Reshaping a minibinder against FdhD

The starting design is a 93-residue minibinder that lies along an exposed strand of its target, the formate dehydrogenase accessory sulfurtransferase FdhD from Chloroflexota. All structures and outcomes here are computed rather than measured, so the predicted effects on binding may be mistaken.

Target sequence: MDVWLERDIEIPALRIVTSGCSGGTTFEDVLGVHHRVESNLRITPQQVTALMAALSRAAVLYKRAGGMHTAALAEAEDEVRLVCTAEDVGRHNTLDKIAGACLRGGQPMRDRILMTSGRVSSEMVNKVARMGVPIVISPTSPTSLSVQLARAWGITLIGYTRRRSFRVFAAAERIVGDGG

Starting design: EEEEEIIVIDEDGDFEEEEEENVEVSYWMDFDGGKYMKVYRSEDGTVTLTFKLPDGDSKKYKYVLPKRFYNLSDDEIFSRAYKRFKKFVEKNQ

This is the structural model for those sequences.
Amino acid sequence: MDVWLERDIEIPALRIVTSGCSGGTTFEDVLGVHHRVESNLRITPQQVTALMAALSRAAVLYKRAGGMHTAALAEAEDEVRLVCTAEDVGRHNTLDKIAGACLRGGQPMRDRILMTSGRVSSEMVNKVARMGVPIVISPTSPTSLSVQLARAWGITLIGYTRRRSFRVFAAAERIVGDGG
Amino acid sequence: EEEEEIIVIDEDGDFEEEEEENVEVSYWMDFDGGKYMKVYRSEDGTVTLTFKLPDGDSKKYKYVLPKRFYNLSDDEIFSRAYKRFKKFVEKNQ
């Protein structure tokens, strides 16, 4: 059982260390409303696991030892549909590729779901927020800072996603049951 | 319904977590204020819900769903669990 995030979140105030940035304050920008994502998107538990399964099927280098990360932007209506996929050795670069492809293709990124094969970091949550994406799904644990940012910015953050299990760390109201 | 859920109250939070090797379905939902809902299914099909109230309340509440619900889809089980969780939170405000 992984409870790291509960201990890190017990303190009411978010602590972001930016000691390398003298004179400027980034605390308010990171936590501020500038990155808040508003969306009425709702998905079911079956859709959560179906989205991760779709990412796995789309991965070009499935089961290769190390080296490649995959990410995808998707819709989840009647069936899950991948809008865009990207692969890169750097998990953060996959999001840049998705954003670039969507801009070139005229594809909106708002109100869609991002799935990634890698651990969700604060940098990834920041990129997701700028893309206007309300839901992020990962197969593993997010960092404690990513959870805090996702909560502050209203981003549904899902980790430990497997065939029939997952944990929602932030903005859980976007997950609904059958009959919504 | 004909069989109500079984409610077990762990007032000191001493419930041991169930071992995951016997879990077929598992959802862990964290909510604002330290509340959470867990939903899991044991190997024998039993569906168990665990609820926790906000920080400052160490109690955990464990519910076993009536057997009629064990064959429902994952989304239907989640929907019923979430409805119970909302009522539980409202009742214990």

The binder's second strand pairs with the target through backbone hydrogen bonds, running from Ser26, Trp28 and Asp30 to the target's Arg164, Phe166 and Val168. Its Glu24 and Asp74 form salt bridges with target Arg164, and Asp30 forms one with target Arg167. From the binder's helix, Asp75 and Phe78 reach the target's Thr44 to Gln46 stretch and its C-terminal tail.

Each variant carries substitutions in the binder and is compared with the template, the best design so far.

1. Problem: What does changing glutamate 20 to arginine, in a loop, do? Solution: The variant scores far below the template and has no reliable pose. Glu20 makes no lasting contact with the target, so the contacts do not explain why this charge reversal matters. The template stays.

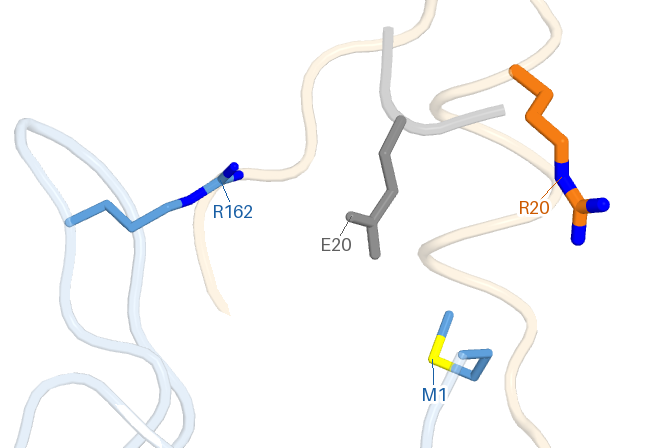
Glutamate 20 to arginine near target Met1 and Arg162, with the old side chain gray, the new one orange and target residues blue. Each close-up shows one of several predicted models, with close polar atoms joined by dashes; only those that persist from model to model count as bonds in the text.

2. Problem: How do glutamate 24 to serine, tyrosine 27 to arginine and aspartate 75 to arginine fare? Solution: The calculation strongly disfavors them, and finds no convincing placement. The variant gives up a salt bridge to target Arg164, a ring resting on target Pro45 and Phe166, and an acid that hydrogen-bonds to target Thr44. Any of these losses could be responsible.

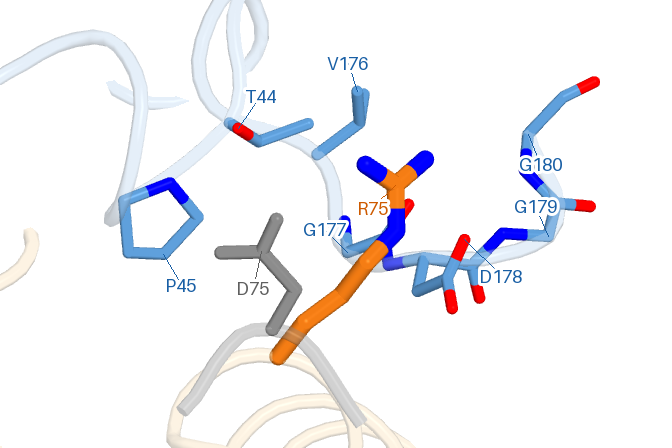
Aspartate 75 to arginine beside target Thr44, Pro45 and Asp178.

3. Problem: What happens with methionine 29 to isoleucine, on the pairing strand? Solution: It is a much poorer predicted binder, with an uncertain pose. Met29 lies against the target's nonpolar Val168, Ala172 and Ile175. Isoleucine is also hydrophobic, but shorter and branched, and may not cover that patch well enough in this setting.

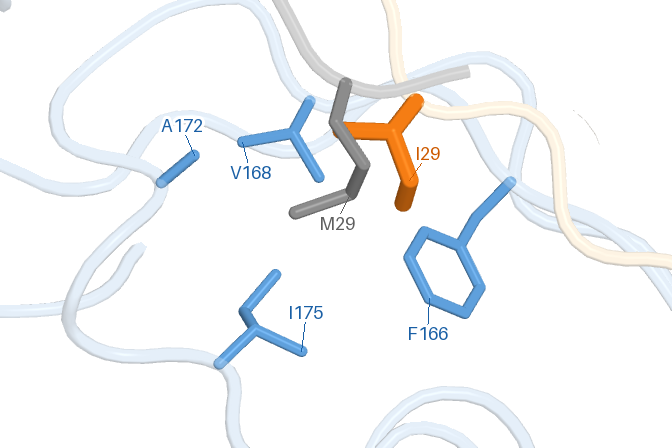
Methionine 29 to isoleucine among target Phe166, Val168, Ala172 and Ile175.

4. Problem: What about glutamate 20 to alanine, lysine 38 to alanine and aspartate 75 to glutamine? Solution: The variant underperforms badly in silico and cannot be placed with confidence. Only Asp75 has stable target contacts to lose, and longer glutamine may overshoot its hydrogen bonds. But variant 1 shows that a position without such contacts can matter too.

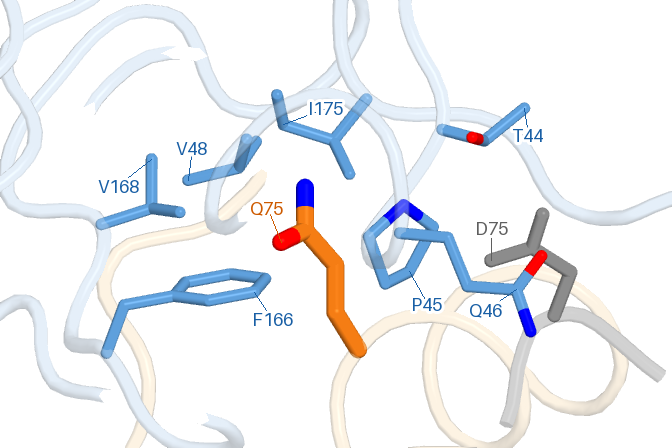
Aspartate 75 to glutamine near target Thr44, Pro45 and Gln46.

5. Problem: How does the model treat tyrosine 27 to leucine, tryptophan 28 to glutamine and lysine 38 to methionine? Solution: It rates this variant far less likely to bind, and settles on no pose. The pairing strand loses the rings that touch target Pro45, Phe166 and Arg167, while Lys38 has no regular target partner. The effects cannot be separated.

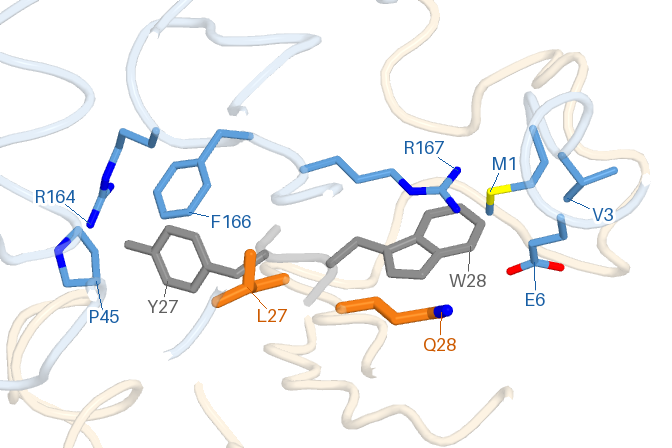
Tryptophan 28 to glutamine and tyrosine 27 to leucine near target Pro45, Phe166 and Arg167.

6. Problem: What follows from glutamate 20 to aspartate, phenylalanine 31 to tryptophan and aspartate 75 to glutamine? Solution: The result falls far below the template, with no dependable pose. Phe31 sits against target Ala172, where tryptophan may be too bulky. The variant also disturbs Asp75's hydrogen bonds and the loop at position 20, so the cause remains open.

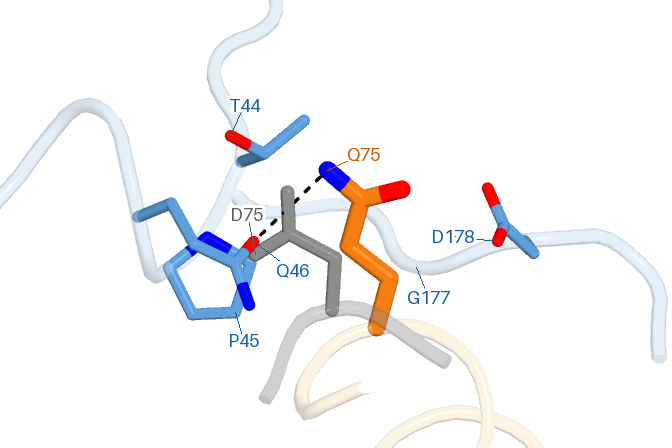
Aspartate 75 to glutamine beside target Thr44, Gln46 and Asp178.

7. Problem: Where do aspartate 30 to tryptophan, phenylalanine 78 to histidine and serine 79 to glutamine lead? Solution: They give a much poorer predicted binder, which docks differently. Trp30 rests on target Arg164, whereas Asp30 paired with target Arg167 and Val168. His78 and Gln79 make no lasting contact, leaving the target's Pro45 and Ile175 to Gly177 without their partners. Losing both a charge pair and a hydrophobic anchor plausibly unseats the binder.

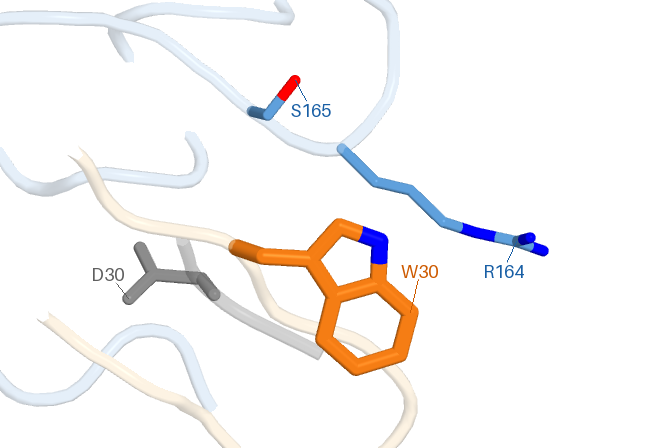
Aspartate 30 to tryptophan near target Arg164 and Ser165.

8. Problem: What is the effect of valine 25 to glutamine, tryptophan 28 to asparagine and aspartate 74 to tyrosine? Solution: The set is heavily disfavored by the calculation, and its placement is unresolved. It removes Asp74's salt bridge to target Arg164 and puts polar amides where Val25 and Trp28 lay along target Arg164 and Arg167. No single substitution can be blamed.

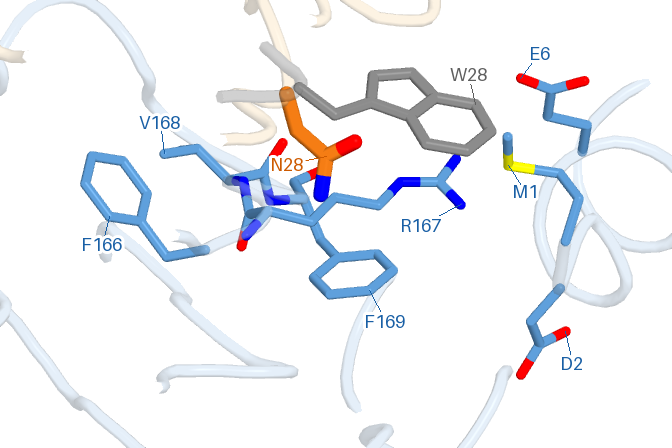
Tryptophan 28 to asparagine near target Phe166, Arg167 and Val168.

9. Problem: What does changing valine 25 to phenylalanine, on the pairing strand, do? Solution: The variant outperforms the template in silico. Like valine, Phe25 lies against target Arg164, but a flat ring offers more surface to an arginine side chain. That may explain the gain, which comes despite Glu24 losing its salt bridge to the same arginine. This becomes the template.

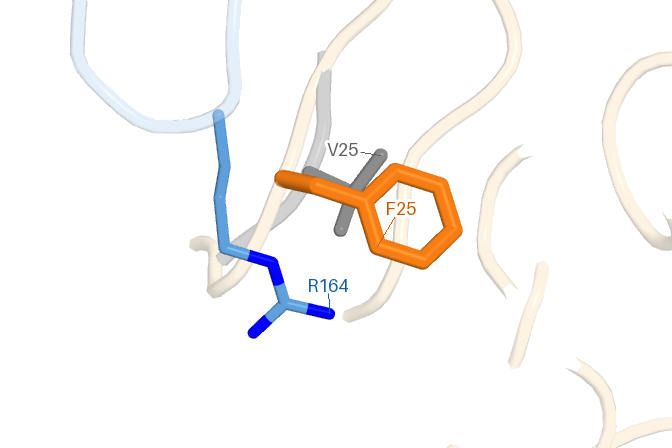
Valine 25 to phenylalanine beside target Arg164.

10. Problem: How do glutamate 11 to isoleucine, glutamate 24 to aspartate and tryptophan 28 to glutamine fare? Solution: They score below the template, which is retained. The pose shifts, Asp24 forms a salt bridge with target Arg164, and binder Ser79 gains a hydrogen bond to the backbone of target Asp178. Gln28 keeps tryptophan's contacts, and position 11 stays out of the interface. These contacts do not account for the decline.

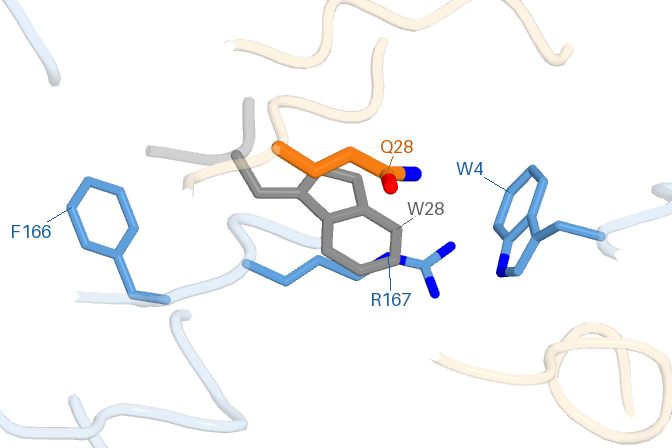
Tryptophan 28 to glutamine near target Trp4, Phe166 and Arg167.

11. Problem: What happens with aspartate 30 to serine, on the pairing strand? Solution: By the model, the variant is far less likely to bind. Ser30 keeps the backbone hydrogen bond to target Val168 and touches target Phe169, but the salt bridge to target Arg167 is gone. With nothing else substituted, this suggests that the negative charge matters.

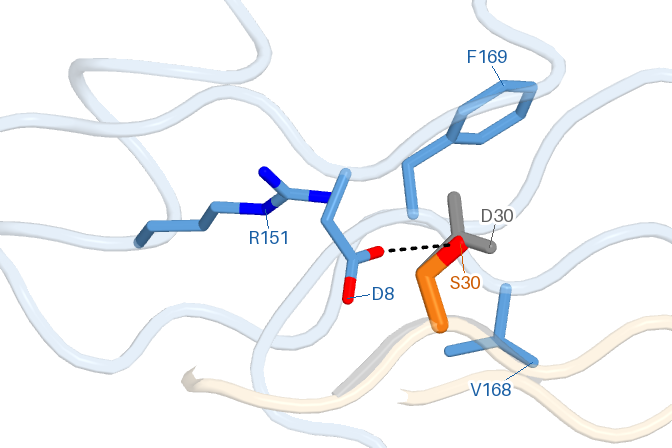
Aspartate 30 to serine near target Arg151, Val168 and Phe169.

12. Problem: What about phenylalanine 25 to glutamate, methionine 29 to tyrosine and aspartate 75 to lysine? Solution: The variant underperforms by a wide margin in silico and lacks a credible pose. Glutamate and lysine might seem to complement target Arg164 and Asp178. However, they replace a useful ring and a compact hydrogen-bonding group, while tyrosine may crowd the patch around target Val168.

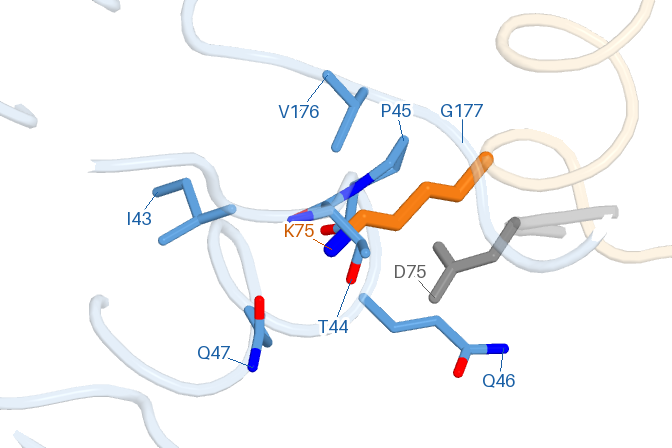
Aspartate 75 to lysine near target Thr44, Pro45 and Gln46.

13. Problem: What follows from tryptophan 28 to glutamine, methionine 29 to isoleucine and aspartate 75 to asparagine? Solution: The variant is a better predicted binder and becomes the template. Asn75 keeps aspartate's size without its charge, which sat close to target Asp178, and now hydrogen-bonds to target Thr44, Gln46 and Asp178. Gln28 preserves the strand pairing, while Ile29 retains only target Val168 as a partner. Elsewhere, binder Phe25 also reaches target Pro45 and Thr49, and binder Asp74 loses its salt bridge. Relieved repulsion is a plausible explanation, though Asn75 is never tested alone. Isoleucine's poor showing in variant 3 suggests that its effect depends on context.

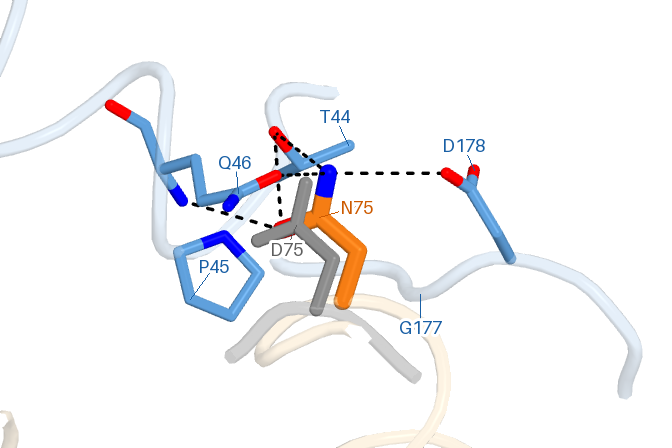
Aspartate 75 to asparagine beside target Thr44, Gln46 and Asp178.

14. Problem: How does the model treat glutamate 24 to valine, aspartate 30 to serine and glutamate 43 to aspartate? Solution: The combination scores below the template and is dropped. Position 24 only grazes target Arg164 either way, and position 43 has no lasting target contact. The clearest change is Ser30's loss of the salt bridge to target Arg167, consistent with variant 11, although the decline is smaller here.

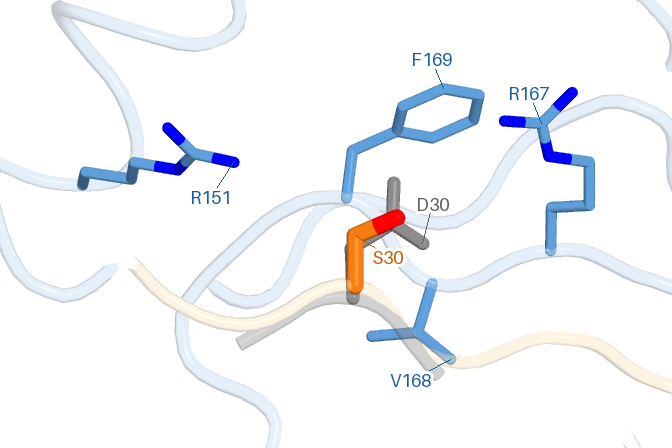
Aspartate 30 to serine near target Arg167, Val168 and Phe169.

15. Problem: Where do isoleucine 29 to arginine, asparagine 75 to lysine and glutamate 76 to aspartate lead? Solution: The calculation strongly disfavors them, and no clear pose emerges. Arginine brings a charge to the position facing nonpolar target Val168, and lysine probably cannot reproduce Asn75's close hydrogen bonds. Aspartate also shortens a side chain that touches target Asp178. The template is unchanged.

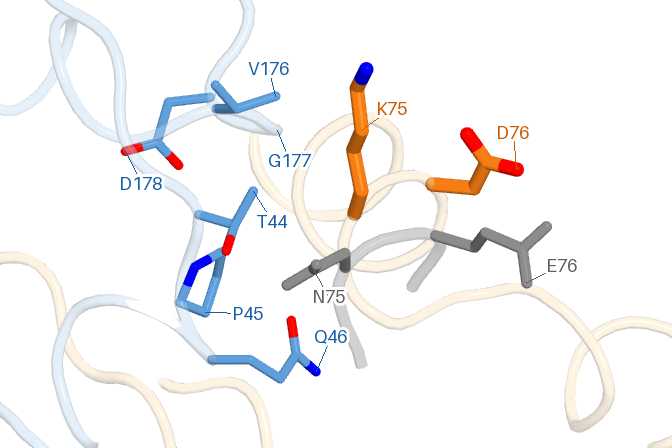
Asparagine 75 to lysine and glutamate 76 to aspartate near target Thr44, Gln46 and Asp178.

The best design is variant 13, which carries Phe25, Gln28, Ile29 and Asn75. It is a far better predicted binder than the starting design, and its interface is modelled with confidence.

Final design: EEEEEIIVIDEDGDFEEEEEENVEFSYQIDFDGGKYMKVYRSEDGTVTLTFKLPDGDSKKYKYVLPKRFYNLSDNEIFSRAYKRFKKFVEKNQ

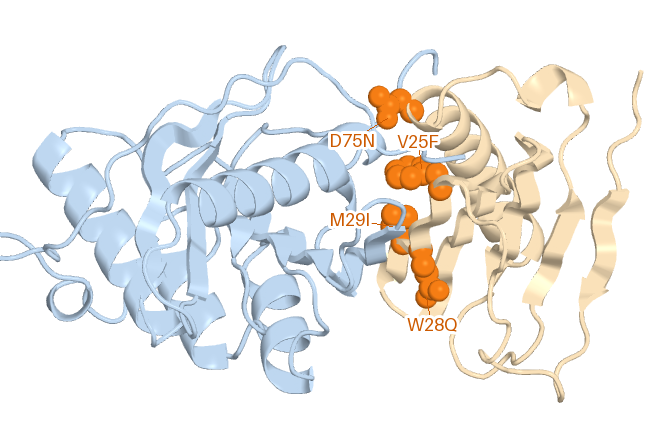
The final complex, with the target pale blue, the binder pale orange and the side chains that differ from the start as orange spheres.

The predictions favor a binder whose positions 26, 28 and 30 pair through their backbone with the target's strand. Along that stretch, they favor an aromatic ring at 25 against target Arg164, Pro45 and Thr49, a hydrophobic side chain at 29 against target Val168, and aspartate at 30 opposite target Arg167. Position 28 can hold tryptophan or glutamine. On the helix, the preferred design has a small neutral amide at 75, between target Thr44, Gln46 and Asp178. It also keeps the rings of Tyr27, Phe31 and Phe78 on nonpolar target surface, though none is tested alone.

The predictions argue against removing the charge at 30 or placing arginine at 20. Long side chains at 75 also look risky, with the caveat that they appear only alongside other substitutions. Extra salt bridges to target Arg164 seem dispensable, as the best design has none.